The surface this binder covered was mostly helical: a patch where leucines and aromatic rings lay among charged side chains, with a short piece of loop contributing too. It belonged to an LRR and PYD domains-containing 14-like protein from Clupeocephala, and our sequence may represent just one domain of it.

Here is that target: MVLGCDKSLLLQFLAHVRPEEAESLSGALGEELDLSQTQLDPQVCRGLVLILEYCEGLTELDLSQCRLTDHNLDLLLPNLHKVQNIDFSGNNITDAGAQKIHSIVTRNSNIKTVRLFNNRIESREIFSTDPRFEIC

And here is the starting binder, a nanobody of 113 residues: QVQLVESGGGLVQPGRSLRLSCAASGYTISRSVMAWYRQAPGKQRELVASILSNGGTDYADSVKGRFTISRDNGKNTVYLQMNSLKPEDTAVYYCNVEFRDYWGQGTQVTVSS

The predicted pose of the binder on its target:
Amino acid sequence: MVLGCDKSLLLQFLAHVRPEEAESLSGALGEELDLSQTQLDPQVCRGLVLILEYCEGLTELDLSQCRLTDHNLDLLLPNLHKVQNIDFSGNNITDAGAQKIHSIVTRNSNIKTVRLFNNRIESREIFSTDPRFEIC
Amino acid sequence: QVQLVESGGGLVQPGRSLRLSCAASGYTISRSVMAWYRQAPGKQRELVASILSNGGTDYADSVKGRFTISRDNGKNTVYLQMNSLKPEDTAVYYCNVEFRDYWGQGTQVTVSS
């Protein structure tokens, strides 16, 4: 069930990222948006910002294995608080990007889990004090 | 009916500045992703700059530091400030509402001595 979402916007976005599944996904979208293994270039990121803004019922966002870099991540940061559980695993996020995610999460109690497995994060000390981060 | 009307183009010398405007009617831009694209003769249309509903901006590498996108929601208008113009900036510039397929008619920018 699509909760509070502009259906034409959702369909246009999904047609861009998952063209073969767009119609069925737009009609069945619930609390989870699974974009795993979708390349998140800047245009996809700009569309995702709109989806997060207009689709109020989303609580889960899977962005695993999306070739996400720190640069493209910057576009999404202001909207991360719109969901509770976010999977960034299997991307190209570095220490710089991870610190920005840490800052957003520590300021937002709505965010419940953030998965960061298999990225390019070498400095992990700042994450050890907040159990919401799943990094190792 | 949705209309996007670009203005502010013209002929200028290299190193000079222009400010493009895109006035929207029939559509409220405040919660939209607004973008400027450009197309030079014989080339594909390319993204120049975008401004997101969350306030974020994104620029093509070729214009970073020289161009600034901004928005005035009260006038329902998006702007592109173009500084330090170069001959390679010559193109028709188009305003676009991303993921809604609304486009303006374009405004010509020509940079030449």
């Amino acid at each position: 069930m699509v909760l509070g979402c502009d259906k034409s916007l959702l369909l246009q976005f999904l047609a861009h990222v998952r063209p073969e599944e767009a119609e069925s996904l737009s009609g069945a979208l619930g609390e989870e948006l699974d974009l795993s293994q979708t390349q998140l270039d800047p245009q996809v990121c700009r569309g995702l910002v709109l989806i997060l803004e207009y689709c109020e019922g989303l609580t889960e966002l899977d962005l695993s294995q999306c070739r996400l870099t720190d640069h493209n991540l910057d576009l999404l940061l202001p909207n991360l608080h719109k969901v509770q559980n976010i999977d960034f695993s299997g991307n190209n996020i570095t220490d710089a990007g991870a610190q920005k995610i840490h800052s957003i999460v520590t300021r937002n109690s709505n965010i419940k889990t953030v998965r960061l497995f298999n990225n390019r994060i070498e400095s992990r000390e700042i994450f050890s004090t907040d159990p919401r981060f799943e990094i190792c | 009916q949705v209309q996007l009307v670009e203005s502010g183009g013209g002929l200028v010398q290299p190193g000079r500045s222009l400010r493009l405007s895109c006035a929207a009617s029939g559509y409220t831009i405040s919660r939209s992703v607004m973008a400027w694209y450009r197309q030079a003769p014989g080339k594909q249309r390319e993204l120049v700059a975008s401004i997101l509903s969350n306030g974020g901006t994104d620029y093509a590498d070729s214009v970073k530091g020289r161009f600034t996108i901004s928005r005035d929601n009260g006038k329902n208008t998006v702007y592109l400030q173009m500084n330090s113009l170069k001959p390679e900036d010559t193109a028709v510039y188009y305003c676009n509402v991303e993921f809604r397929d609304y486009w303006g008619q374009g405004t010509q920018v020509t940079v030449s001595s």

Every structure and outcome here was computed, with each swap judged from a predicted interface and nothing measured. Residues are numbered straight along each chain, not by an antibody scheme. Each trial was built on the baseline, meaning the best design up to that point, and the swaps were always in the binder.

We begin in CDR1, with V33T. Against the target, this form was predicted to perform far worse than the baseline. The valine had rested against the target's R46 and L50, and with threonine there was no reliable docked structure. The two side chains are nearly the same size, but threonine trades a methyl for a hydroxyl, so this spot probably needed a nonpolar surface.

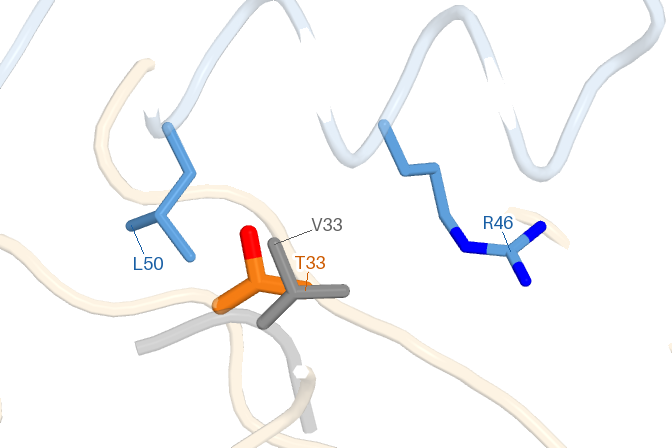
V33T beside the target's R46 and L50, with the old side chain in gray, the new one in orange and target residues in blue. Here and below, any dashes link polar atoms that lie close in one sampled model; the description keeps to bonds found in a majority of the models.

The second trial combined R31A in CDR1 with R100T in CDR3. Versus the baseline, this variant was probably a much weaker binder. R31 had formed a salt bridge with the target's E53, and had both leaned on and made a backbone hydrogen bond with its Y54. R100 had paired with the target's D6. Both positive charges were now gone and the placement became uncertain, though we cannot divide the blame between them.

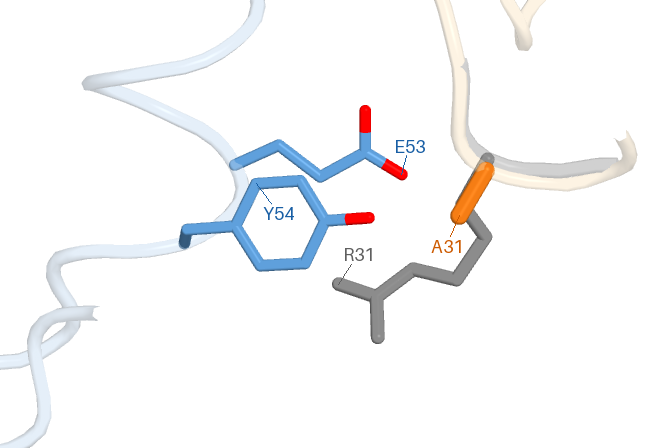
R31A near the target's E53 and Y54, with the variant laid onto the earlier design's pose.

Next came D58N in CDR2 together with D101N in CDR3. For this pair, predicted binding was far lower. D58 had made a salt bridge with the target's R46, whereas D101 only grazed its Q12. Asparagine keeps the shape of aspartate without the charge, and no trustworthy complex emerged. The lost salt bridge is the natural suspect, but neither swap was tested alone.

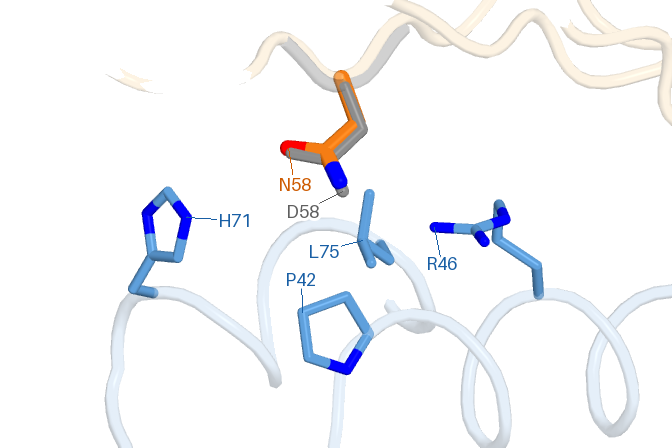
D58N among the target's P42, R46, H71 and L75, with the variant overlaid on the earlier pose.

Bearing R31N, the binder of the fourth trial was expected to bind much less strongly. Its position on the target was unresolved, and this time a single swap was responsible. Asparagine can hydrogen-bond, but it is short and neutral. It presumably could neither pair with the target's E53 nor lie along Y54 as arginine had.

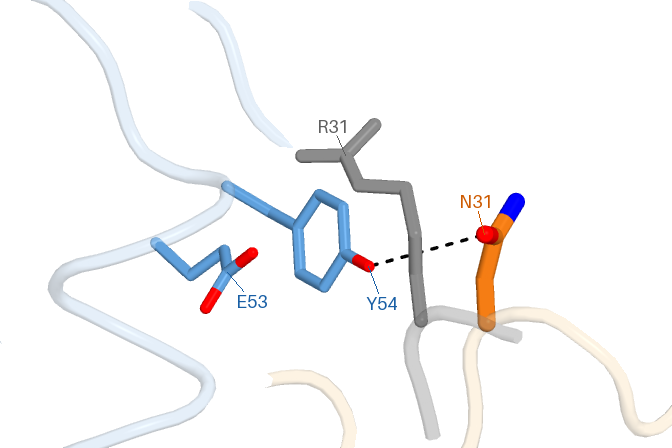
R31N with the target's E53 and Y54.

The fifth trial put two lysines into CDR2, S50K and N54K, and predicted affinity went sharply down. The binder's S50 had sat against the target's R46. Its N54 had touched the target's V49 and P78 while hydrogen-bonding to N79 and the backbone of L75. The variant found no convincing fit. One lysine may have brought a like charge up to R46, and the other may have broken the amide's hydrogen bonds; either could have been enough.

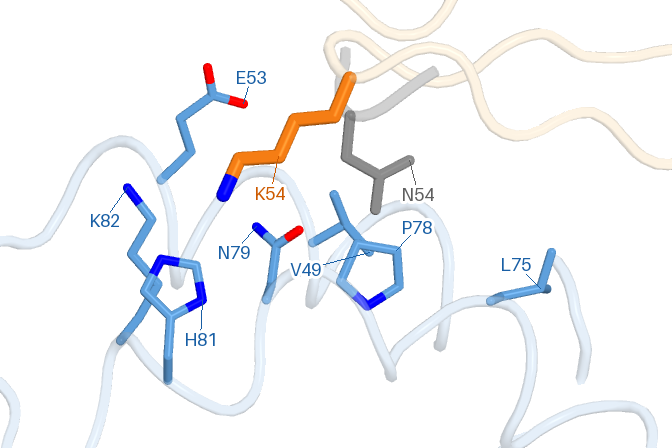
N54K near the target's V49, L75, P78 and N79, with the variant placed on the earlier pose.

F99V, when placed in the baseline's CDR3, shifted predicted binding very unfavorably. The phenylalanine had nestled among the target's F13, H16, Q43, G47 and L50. With valine, the complex could not be modelled dependably. Valine is hydrophobic too, but short and branched, and it probably left much of that space empty.

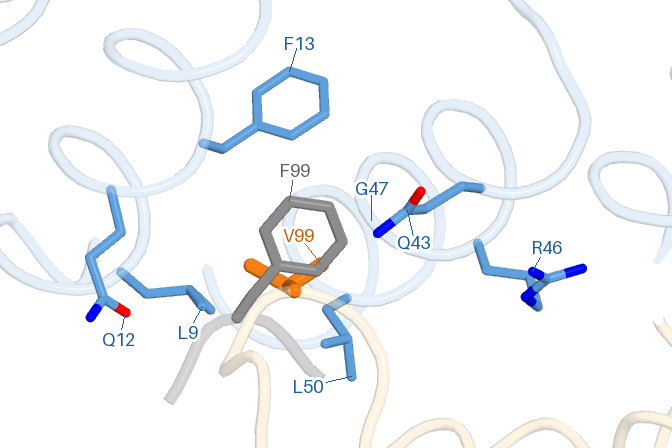
F99V among target residues including F13, Q43, G47 and L50.

At the same position, the F99N form was predicted to perform far worse against the target than the baseline. Again there was no settled binding arrangement. Asparagine gave up the ring's bulk and offered a polar amide to neighbors such as the target's F13 and L50, which have no side-chain groups to hydrogen-bond with it.

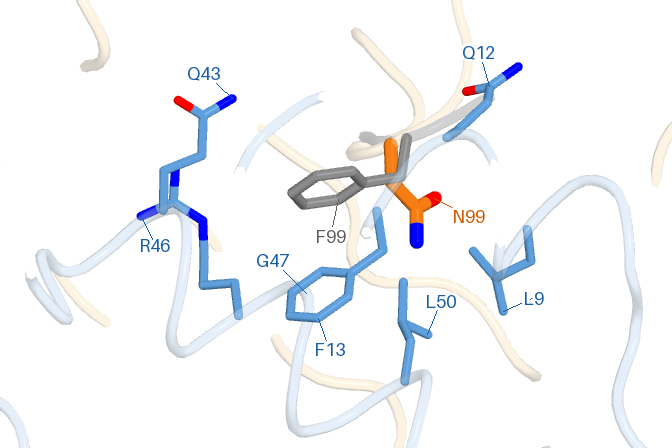
F99N near the target's F13, Q43, G47 and L50, with the variant superimposed on the earlier pose.

Then came F99L, and versus the baseline it was probably a far weaker binder. Leucine is larger than valine and thoroughly nonpolar, yet its docking was also uncertain. Taken together, these swaps suggested that hydrophobicity was not sufficient. The site seemed to want the reach and flat face of the aromatic ring.

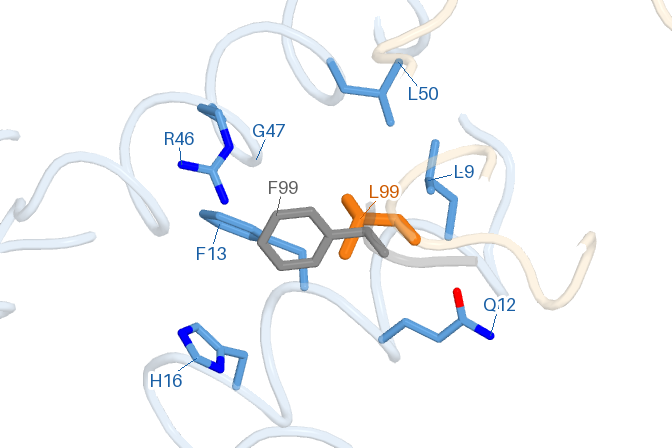
F99L among target residues including F13, H16, G47 and L50.

The ninth trial returned to CDR1. For R31I, computed binding was much lower, and no dependable pose remained. Isoleucine might have offered some packing to the target's Y54, but it had no charge for E53. Since polar asparagine had fared poorly here too, arginine's combination of length and positive charge was likely what mattered.

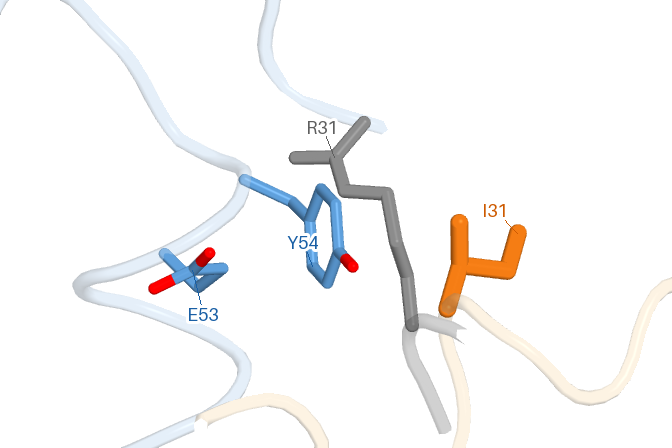
R31I next to the target's E53 and Y54.

Bearing S32G, one residue along, the binder was predicted to bind more strongly, and this became the new baseline. Serine had only brushed the target's L50, and glycine did the same. Elsewhere, the binder's F99 actually lost its packing against L50. The contacts do not explain the gain; perhaps removing the serine side chain let CDR1 settle differently.

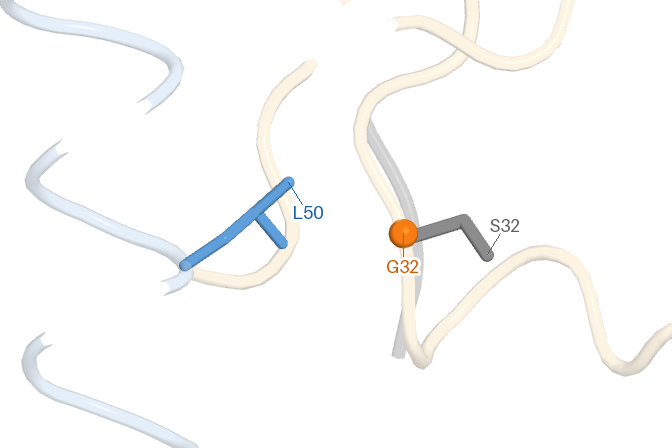
S32G beside the target's L50.

With T57F in CDR2, predicted affinity went up, and this swap was carried forward alongside G32. Both threonine and phenylalanine made only glancing contact with the target's L75. The differences lay elsewhere: the binder's framework residue L47 came to rest on the target's R46, while its L52 lost contact with the target's V49. Any benefit from the ring was therefore probably indirect, perhaps a small adjustment in how the nanobody sat.

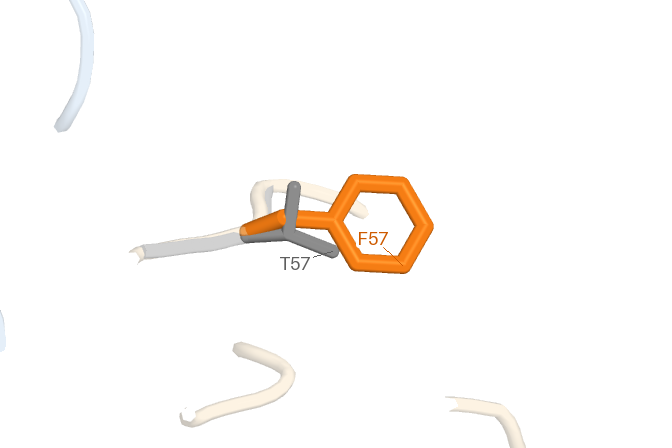
T57F, with no target residue close enough to be drawn.

F99L and R100Y, placed together in that baseline, moved predicted binding strongly in the unfavorable direction. Leucine kept the target's F13 and G47 and reached L9 and L50, but gave up H16 and Q43. Tyrosine lay against the target's Q12 in place of the salt bridge to D6, and the binder's Y37 gained a hydrogen bond to the target's R46. These new contacts evidently did not make up for what was lost. F99L had already been damaging alone in the starting design, so the tyrosine's own effect stayed unknown.

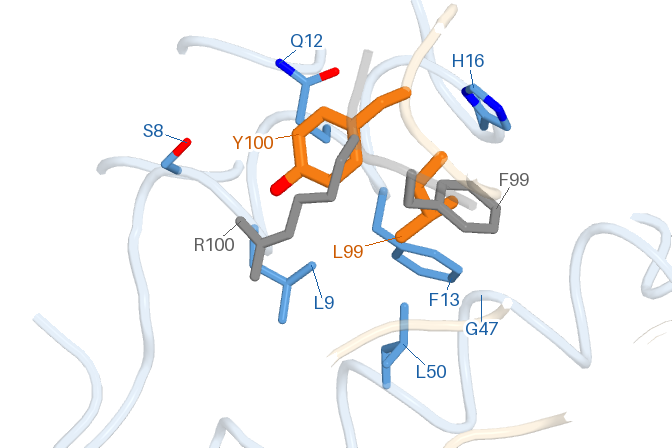
F99L and R100Y among target residues including L9, Q12, F13, H16 and L50.

Staying in CDR3, the form with E98S and D101E was predicted to perform far worse than the baseline. E98 had made a salt bridge with the target's R46, and D101 had hardly met its Q12. Now the nanobody docked differently altogether. S98 touched and hydrogen-bonded to the target's D62 and D87, while E101 ended up near the like charges of the target's E31 and E32. Losing a partner for R46 may have released the original pose, although the two swaps were not separated.

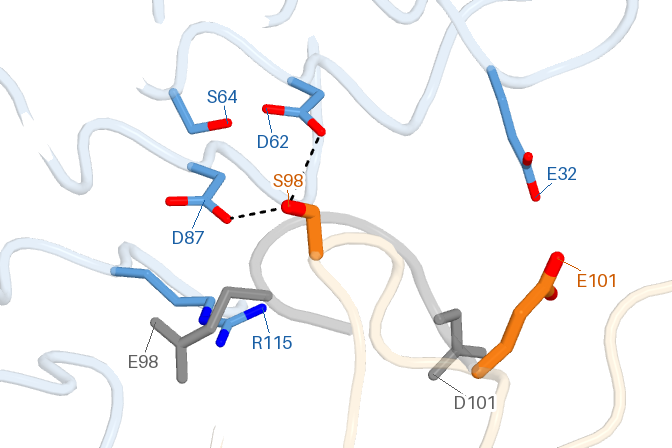
E98S and D101E near the target's E32, D62 and D87, with the old binder laid onto the new pose.

The next trial was R100K, and versus the baseline it was probably the weaker binder. Lysine kept the salt bridge with the target's D6, so the contacts offer no clear cause. Arginine's broad, flat guanidinium can hydrogen-bond in more directions than lysine's amine, which may be why charge alone did not suffice.

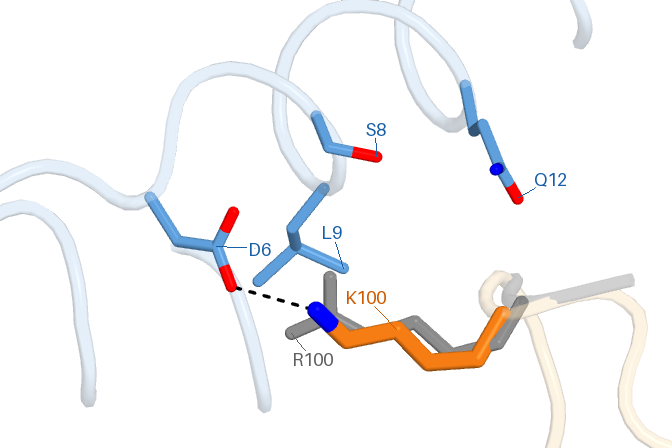
R100K with the target's D6, S8, L9 and Q12.

For S50F, back in CDR2, expected binding was far lower. In this baseline the serine only skimmed the target's R46, yet with phenylalanine the binder had no credible placement. A light contact does not imply spare room. The ring probably crowded R46 and the binder residues around it, a reading also consistent with the earlier variant that carried lysine here.

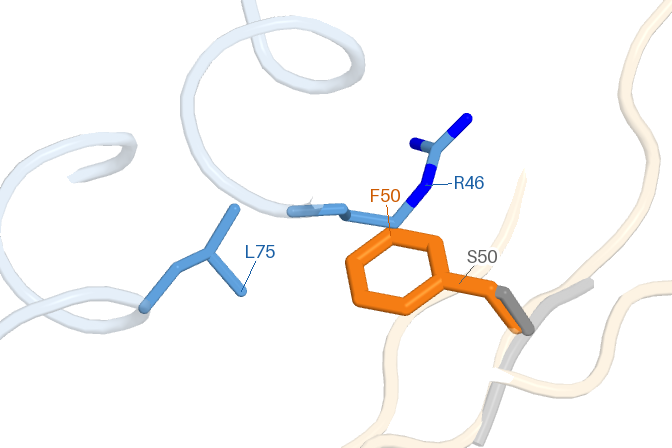
S50F near the target's R46 and L75, with the variant overlaid on the earlier pose.

Bearing N54S, the binder was predicted to hold the target much less strongly. Serine kept the contact with the target's P78 but lost V49, along with the hydrogen bonds to N79 and the L75 backbone. Next door, the binder's S53 also lost its hydrogen bond to the target's E53. A short hydroxyl apparently could not replace an amide, which reaches farther and can both donate and accept through separate atoms.

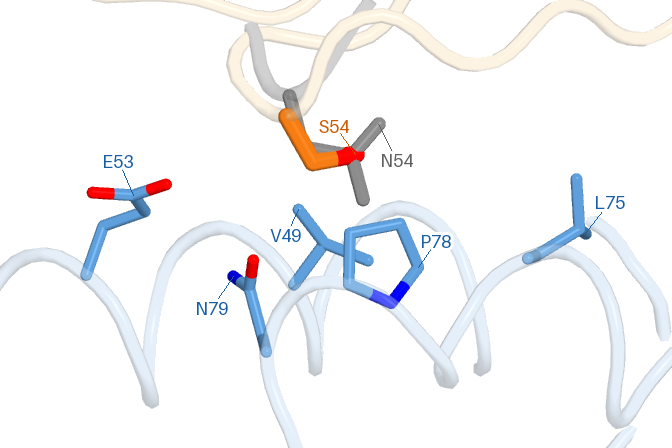
N54S among the target's V49, E53, L75, P78 and N79.

Then G32D in CDR1 was combined with G56R in CDR2. Predicted affinity rose, and both swaps were kept. Where glycine had just grazed the target's L50, D32 packed against L50 and Y54 and hydrogen-bonded to Y54. G56 had lacked any steady contact, but R56 stretched across the target's L75 and P78 and hydrogen-bonded to the backbone of D74.

The neighbors adjusted as well. The binder's R31 gave up its backbone hydrogen bond with the target's Y54 and engaged E53 through packing, a salt bridge and a hydrogen bond to its backbone, while the binder's S53 let go of E53. Each new side chain plausibly helped by reaching more of the target, but the credit belongs to the pair.

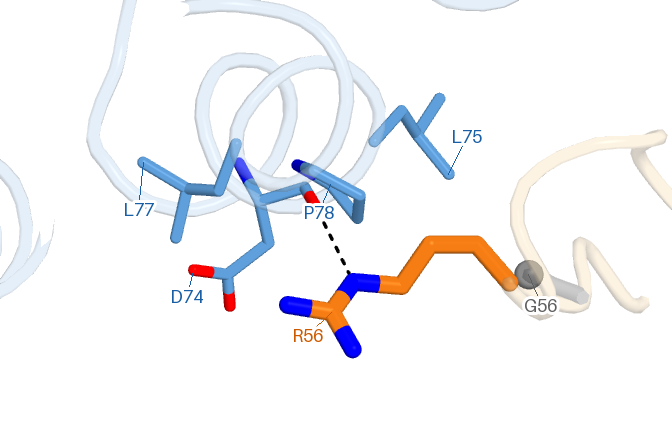
G56R with the target's D74, L75, L77 and P78.

That variant was the best design overall: QVQLVESGGGLVQPGRSLRLSCAASGYTISRDVMAWYRQAPGKQRELVASILSNGRFDYADSVKGRFTISRDNGKNTVYLQMNSLKPEDTAVYYCNVEFRDYWGQGTQVTVSS

It differed from the start by S32D, G56R and T57F. Its modelled interface was a confident one, and it was predicted to bind far better than the starting nanobody.

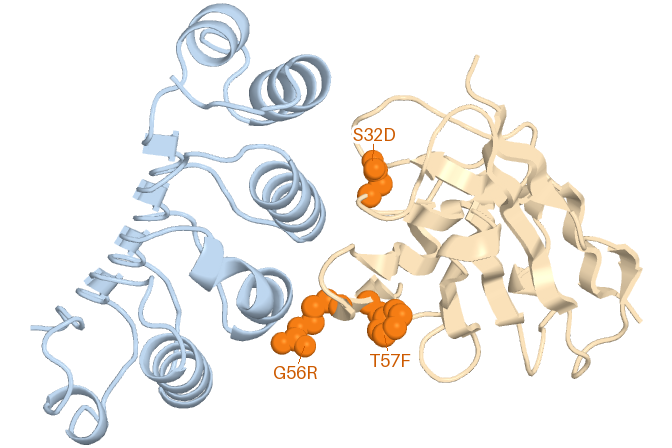
The whole final complex, with the target in pale blue, the binder in pale orange and side chains that differ from the start as orange spheres.

So what does this target want from a binder? The predictions favor a phenylalanine at binder position 99, filling the space among the target's F13, H16, Q43, G47 and L50. Around the target's R46, they favor nonpolar V33 and a small serine at 50, with L47 and L52 packing alongside. The acids D58 and E98 both paired with R46 and seem worth keeping, though each was changed only with another swap.

They also favor arginine at 31 for the target's E53 and Y54, arginine at 100 for its D6, and asparagine at 54 for its N79 and L75 backbone. The predicted gains came from positions that had hardly touched the target: glycine at 32, phenylalanine at 57, and then aspartate at 32 together with arginine at 56. The things to avoid, on this evidence, are shrinking the ring at 99, adding polarity at 33 or bulk at 50, shortening the side chain at 54, and removing the charges that form salt bridges. Even a conservative swap such as lysine for R100 carried a predicted cost.